User: The target is a bacterial DUF4911 domain-containing protein: MDTISLLIQIPPQEIAYLSFVLESYEGVAVSRTVDPHKGLVELMVSPHLREEIDAILKDLTREFTVQEVTPAATG
The starting antibody Fv is: VH: EVQLVQSGAEVKKPGASVKVSCKASGYTFTFRRVHWVRQAPGQGLEWIGGIRPRFGYQVYRRKFQGRVTMTADTSTSTVYMELSSLRSEDTAVYYCARRRFISDTVVWGQGTLVTVSS VL: DVQVTQSPSSLSASVGDRVTITCRSSQSSYDINIPIYLSWYLHKPGKAPQLLIYEDTNRASGVPDRFSGSGSGTDFTLTISSLQPEDFATYYCMQEQGYLWTFGQGTKVEIK

Backbone model:
């Protein structure tokens, strides 16, 4: 299975809106809510659609905070 | 979506209300926020607020809080802005606007003149 | 609340002149989790506003290259390198942060 996992943090009240946006672009990404209280959402994206998902996320930042969460690292 | 088409000009008396419509023409109703902006004679552009049609989330500029109501009818692809307790200062051209998805383009309606006169 | 101030309020110019309009925001974009974008619009009576510059410096599709935007943080400039007859209009900067749109008060560019 060849997908990229993007972990993002958004305002919790925007989770439903995000899901609607992604459904409107079928095949761009599959979302999974990791922590609904903190607004932590995982996006599973086909590598060839990475530019499309990046454009969507940038466009959403016009309305609310979207922060990519990097995996834990030393430092 | 190709065009935003607004309702026609209105003449109202002080204290009345006006409801302006903004219909998406030619394309499927989108989920993006629709903004309302006005320009009074001799004045600059003034943002009033915005609404997400599908979710009904409204945000209003504080100046208009309590006098403005924005609603949407997804079945007709139409957004409405209602301004109550009209004063002569509310005479203006009212525009609806929406950013095209994944684009640097903003789509504007043609404008609706609202005249408030005694 | 955010305030956006343009300078000058009006100016007179001739075809071919270089015109500079400045815009200052009361808030800086570099310290905020929600990006702040600065746009420039052209507005003529009887017409809807026309986007010229988005995201501080980028020219919108179809906008002539005589229009350029510069600046960052709280100070931004629109430059028209050689004014054309169709450029006599009122210009607005607009700051966008999240769902909030904030217009400057406008700069009227008139023929001399």
């Amino acid at each position: 299975m060849d997908t990229i996992s993007l972990l993002i943090q958004i305002p919790p009240q925007e989770i439903a809106y995000l899901s609607f946006v992604l459904e409107s672009y079928e095949g761009v990404a599959v979302s999974r809510t990791v922590d609904p209280h903190k607004g932590l959402v995982e996006l599973m994206v086909s590598p060839h659609l990475r530019e499309e998902i990046d454009a969507i996320l940038k466009d959403l930042t016009r309305e609310f905070t979207v922060q990519e969460v990097t995996p834990a690292a030393t430092g | 979506e190709v065009q935003l088409v607004q309702s026609g000009a209105e003449v109202k008396k002080p204290g009345a209300s006006v409801k302006v419509s903004c219909k998406a023409s030619g394309y499927t109703f989108t989920f993006r926020r629709v903004h309302w902006v006005r320009q009074a004679p001799g004045q600059g552009l003034e943002w009033i607020g915005g609404i997400r049609p599908r979710f009904g989330y409204q945000v209003y500029r504080r100046k208009f809080q309590g006098r403005v109501t924005m609603t949407a009818d997804t079945s007709t692809s139409t957004v409405y802005m209602e301004l109550s307790s009209l004063r002569s200062e509310d005479t203006a051209v009212y525009y609806c606007a929406r950013r095209r998805f994944i684009s640097d383009t903003v789509v504007w309606g043609q404008g609706t003149l609202v005249t408030v006169s005694s | 609340d955010v305030q956006v101030t343009q300078s000058p309020s009006s100016l007179s110019a001739s075809v071919g002149d270089r015109v500079t309009i400045t815009c200052r925001s009361s808030q800086s974009s570099y310290d905020i989790n929600i990006p702040i974008y600065l746009s420039w619009y052209l507005h003529k009576p009887g017409k809807a506003p026309q986007l010229l510059i988005y995201e501080d410096t980028n020219r919108a599709s179809g906008v002539p290259d005589r229009f350029s935007g510069s600046g960052s943080g709280t100070d931004f400039t629109l430059t028209i390198s050689s004014l054309q007859p169709e450029d006599f209009a009122t210009y607005y900067c607009m700051q966008e942060q999240g769902y909030l749109w904030t217009f400057g008060q406008g700069t009227k560019v008139e023929i001399k």
How does it sit?

Reply: Binder residues carry HC or LC for heavy or light chain, unprefixed residues are the target's, and numbering runs sequentially along each chain. All structures and outcomes here are computed predictions, unverified by measurement.

HC F31, HC F55, HC F101 and HC I102 cover a largely hydrophobic helical surface including Y17, F20, V21, Y25 and I56. HC R32, HC R33 and HC R52 pair with the acidic E14, D59 and E63, while LC E55 and LC E96 pair with R62.

User: True or false: relative to this starting reference, HC I102W would favor binding.

Reply: True, as predicted, and it becomes the reference. Isoleucine touches Y25 and I56, whereas tryptophan reaches E52 and A55. Its broad ring may cover that helix better, although LC G98 loses a backbone hydrogen bond to R62.

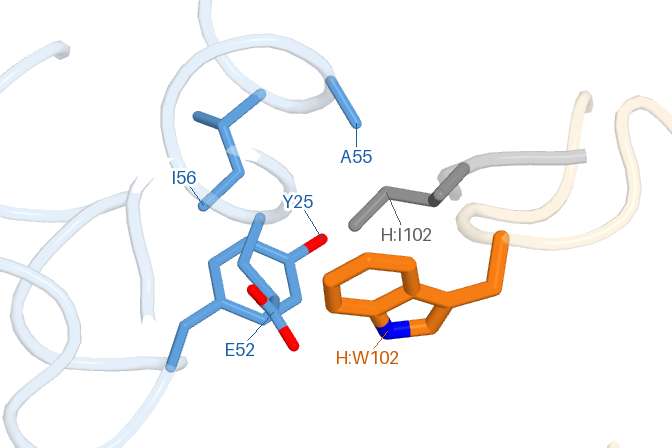
HC I102W, with the old side chain gray, the new one orange, and target Y25, E52, A55 and I56 blue. Dashes in these pictures mark polar contacts in a single prediction; the discussion ignores those that don't recur across predictions.

User: How does HC F31V change affinity?

Reply: It probably lowers it, so the reference stays. Phenylalanine lies against F20 and S24, with a backbone hydrogen bond to Y17. The smaller valine touches Y17, F20 and V21 without that bond, and HC R33 loses packing against E63. Either loss may matter.

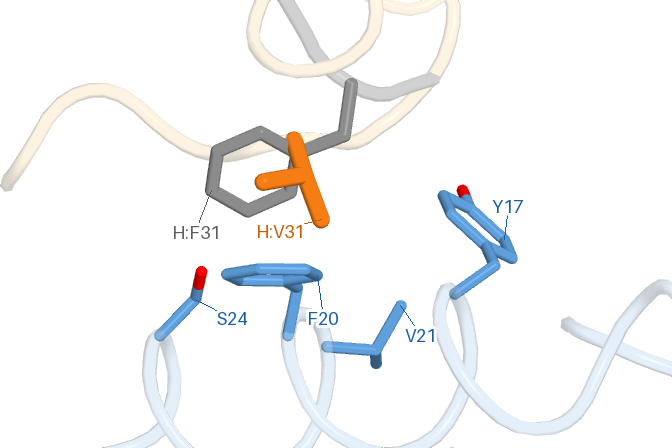
HC F31V with target Y17, F20, V21 and S24.

User: Explain briefly how HC R99D changes binding.

Reply: It leaves predicted binding as is and is not kept. Aspartate replaces a like-charge encounter with R62 by a salt bridge, but HC D104 and LC E55 lose their own bridges to R62, suggesting an even trade.

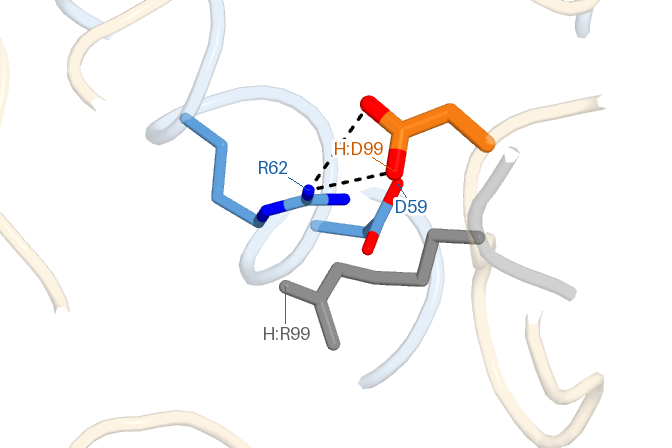
HC R99D with target D59 and R62.

User: True or false: the LC G98L variant binds less tightly than the reference.

Reply: False; it is predicted to bind more tightly and is carried forward. Glycine only grazes T61 and R62, while leucine rests against F64, plausibly burying hydrophobic surface. LC Y37 also gains a hydrogen bond to T61.

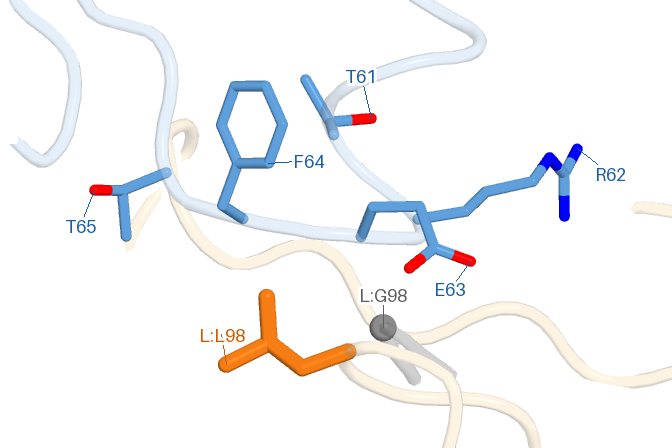
LC G98L with target T61, R62 and F64.

User: In the model, does HC Y57L tighten or loosen the complex?

Reply: Neither; the modelled complex is about as stable, and tyrosine stays. Its hydrogen bond to the Q13 backbone seems dispensable, since leucine makes no lasting contact in its place.

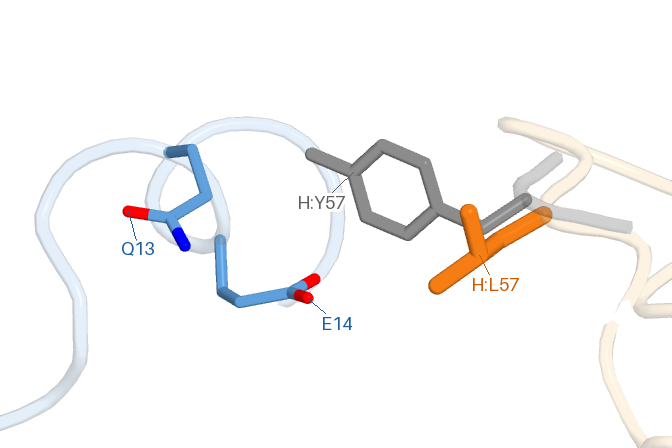
HC Y57L with target Q13 and E14.

User: True or false: HC Y57Q/LC P35K would favor binding.

Reply: True in the prediction, and both mutations join the reference. Glutamine gives up the Q13 bond without finding another partner, and lysine touches T61 as proline does. These contacts do not explain the gain, and neither mutation can take sole credit.

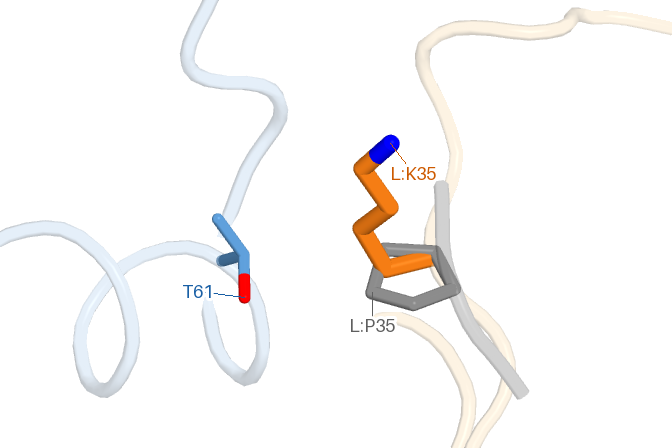
LC P35K with target T61.

User: How does HC F31V/LC Y30N change affinity?

Reply: Predicted affinity is about unchanged, so neither is kept. Here valine preserves the backbone bond to Y17 and the contacts with F20 and S24, perhaps explaining why it is tolerated this time. Neither residue at LC 30 holds on to the target.

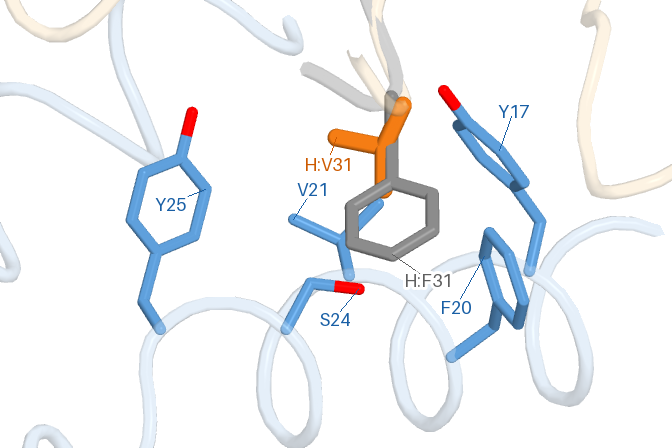
HC F31V with target Y17, F20 and S24.

User: What does HC R33K/HC R52L do to binding?

Reply: It severely erodes predicted binding, and the reference stands. Both arginines form salt bridges with E63, and HC R52 also pairs with E14 and leans on Y17. The variant cannot be placed reliably, so its contacts are unknown. Leucine removes a charge and lysine offers fewer hydrogen bonds, which may unravel this network, but their effects cannot be separated.

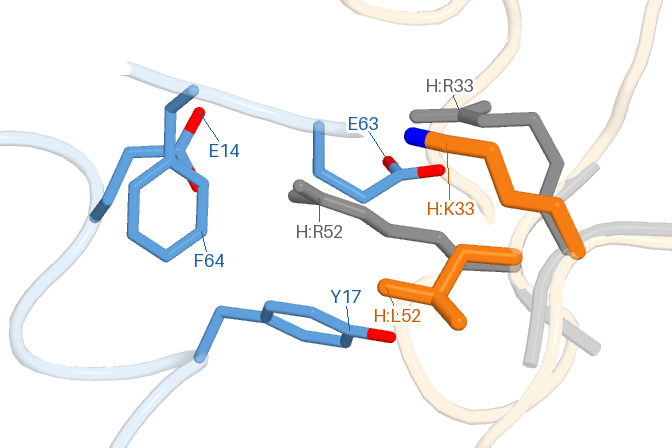
HC R33K/HC R52L laid onto the reference pose, with target E14, Y17, E63 and F64.

User: True or false: the HC F101I variant binds less tightly than the reference.

Reply: False; computed binding is roughly equal, and phenylalanine stays. Isoleucine keeps the Y25 contact but loses I56, suggesting that a smaller hydrophobic side chain suffices.

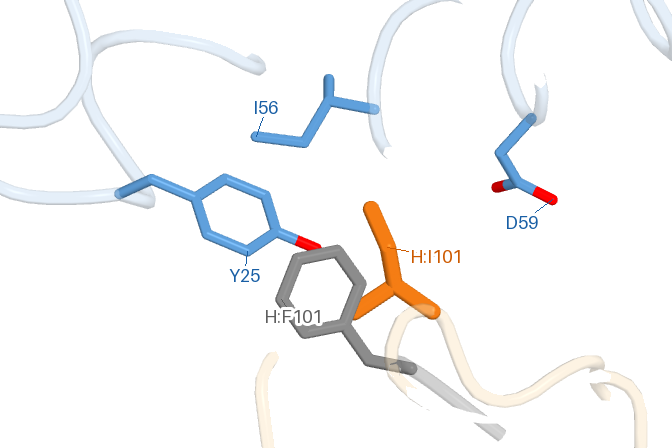
HC F101I with target Y25, I56 and D59.

User: Does HC R99P tighten or loosen the modelled complex?

Reply: It loosens the modelled complex and is dropped. Proline gives up arginine's contact with R62, and the salt bridges from HC R32 to D59 and HC D104 to R62 disappear. Since aspartate is tolerated here, proline's constraint on the loop is a likelier cause than the lost charge.

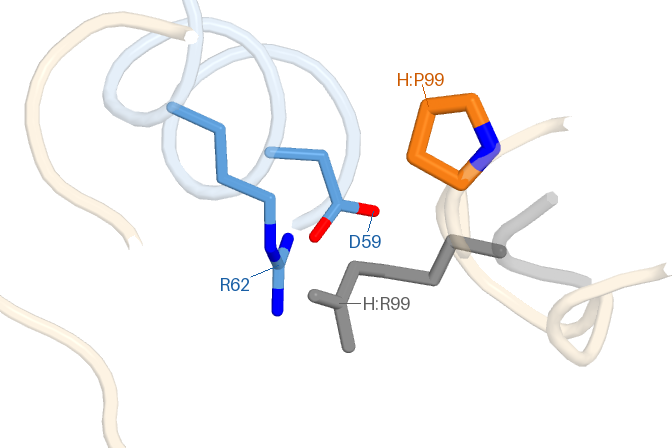
HC R99P with target D59 and R62.

User: True or false: HC F55W/HC F101L/HC D104E would favor binding.

Reply: False; binding is expected to be essentially unaffected, and none is retained. Tryptophan covers the same A16, Y17 and F20, leucine keeps Y25 while losing I56, and glutamate preserves the bridge to R62. Each mutation broadly conserves the original chemistry.

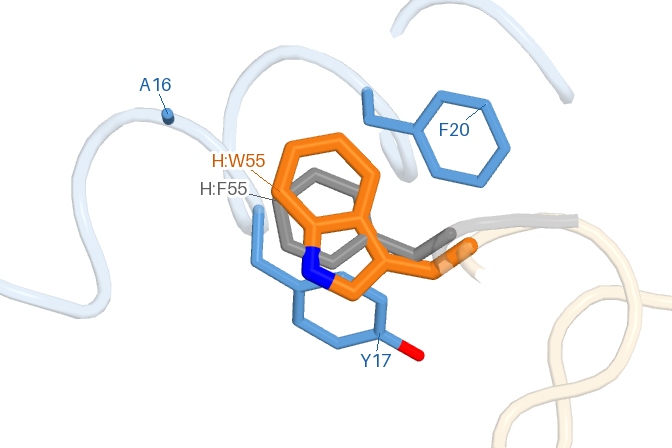
HC F55W with target A16, Y17 and F20.

User: How does LC N33D/LC Y99T change affinity?

Reply: Modelled affinity stays about level, so the reference holds. Aspartate touches T65 and Q67 as asparagine does. Threonine loses tyrosine's contact with E63 but keeps the backbone hydrogen bond to R62, and LC L98 gains one, possibly compensating.

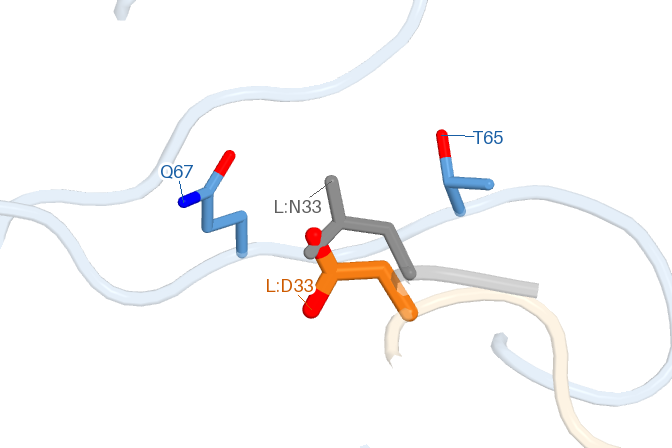
LC N33D with target T65 and Q67.

User: Explain briefly how HC F29Y/HC F31V/LC Y99A changes binding.

Reply: It boosts predicted binding and becomes the reference. HC 29 has no stable target contact before or after. Valine keeps the Y17 bond and the F20 and S24 contacts while adding V21, and alanine preserves tyrosine's contacts with R62 and E63.

Nearby, HC R32 gains hydrogen bonds to Y17 and the D59 backbone, plus a salt bridge with E63. That richer network may explain the gain, though no single mutation can be credited.

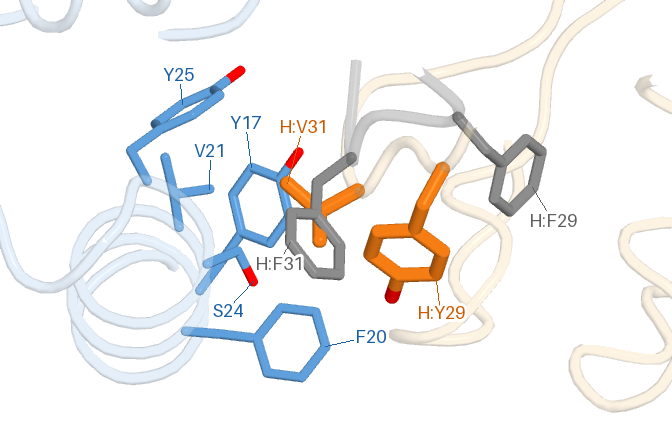
HC F29Y/HC F31V with target Y17, F20, V21 and S24.

User: True or false: the HC R54A variant binds less tightly than the reference.

Reply: False; predicted binding is about equal, and arginine remains. Both side chains touch F20, so that contact apparently needs neither length nor charge.

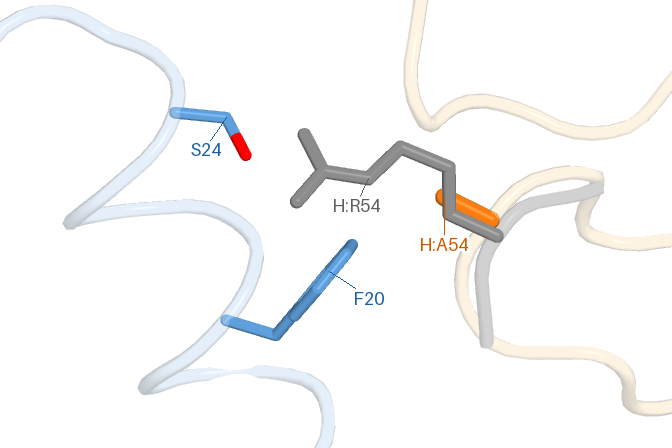
HC R54A with target F20 and S24.

User: In the model, does HC R54K/LC Y37H tighten or loosen the complex?

Reply: It is predicted to loosen it, so both are set aside. Lysine still touches F20, and histidine keeps the T61 hydrogen bond and R62 contact while adding packing against T61. However, HC R32 loses its bonds to Y17, the D59 backbone and E63. Like charges also meet, HC R32 near R62 and LC E96 near E63. These indirect changes may be the cost, but cannot be assigned to either mutation.

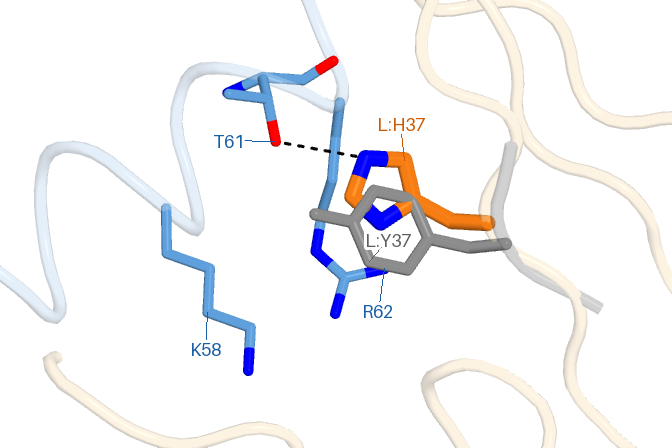
LC Y37H with target K58, T61 and R62.

User: Which design is best overall?

Reply: The one carrying HC F29Y/F31V/Y57Q/I102W and LC P35K/G98L/Y99A, predicted to bind far better than the start: VH: EVQLVQSGAEVKKPGASVKVSCKASGYTYTVRRVHWVRQAPGQGLEWIGGIRPRFGQQVYRRKFQGRVTMTADTSTSTVYMELSSLRSEDTAVYYCARRRFWSDTVVWGQGTLVTVSS VL: DVQVTQSPSSLSASVGDRVTITCRSSQSSYDINIKIYLSWYLHKPGKAPQLLIYEDTNRASGVPDRFSGSGSGTDFTLTISSLQPEDFATYYCMQEQLALWTFGQGTKVEIK

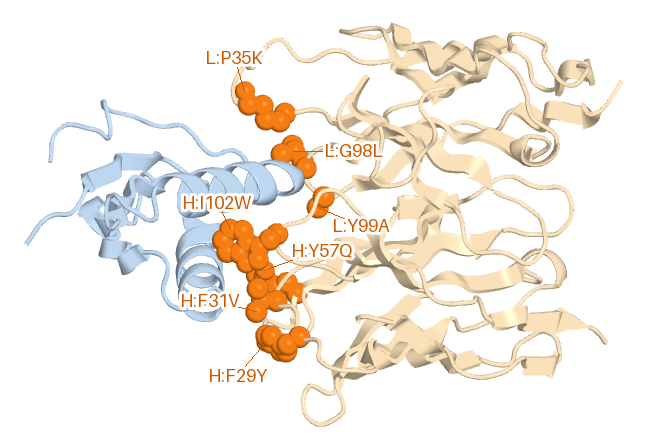
The final complex, with the target pale blue, the binder pale orange and side chains that differ from the start as orange spheres.

User: What does this target want from a binder?

Reply: The predictions favor hydrophobic cover beside a charged network. That means an aromatic at HC 55 against A16, Y17 and F20, a hydrophobic residue at HC 101 against Y25, tryptophan at HC 102 reaching E52, and leucine at LC 98 against F64. Valine at HC 31 fares well only alongside other mutations, in variants that keep its backbone bond to Y17.

The favored design holds E14, D59 and E63 with arginines at HC 32, 33 and 52, meets R62 with glutamates at LC 55 and 96 and the backbone of LC 98 and 99, and bonds to T61 through LC Y37. Small side chains appear sufficient at HC 54 and LC 99.

The predictions argue against replacing HC R33 and HC R52 together, placing proline at HC 99, or combining HC R54K with LC Y37H.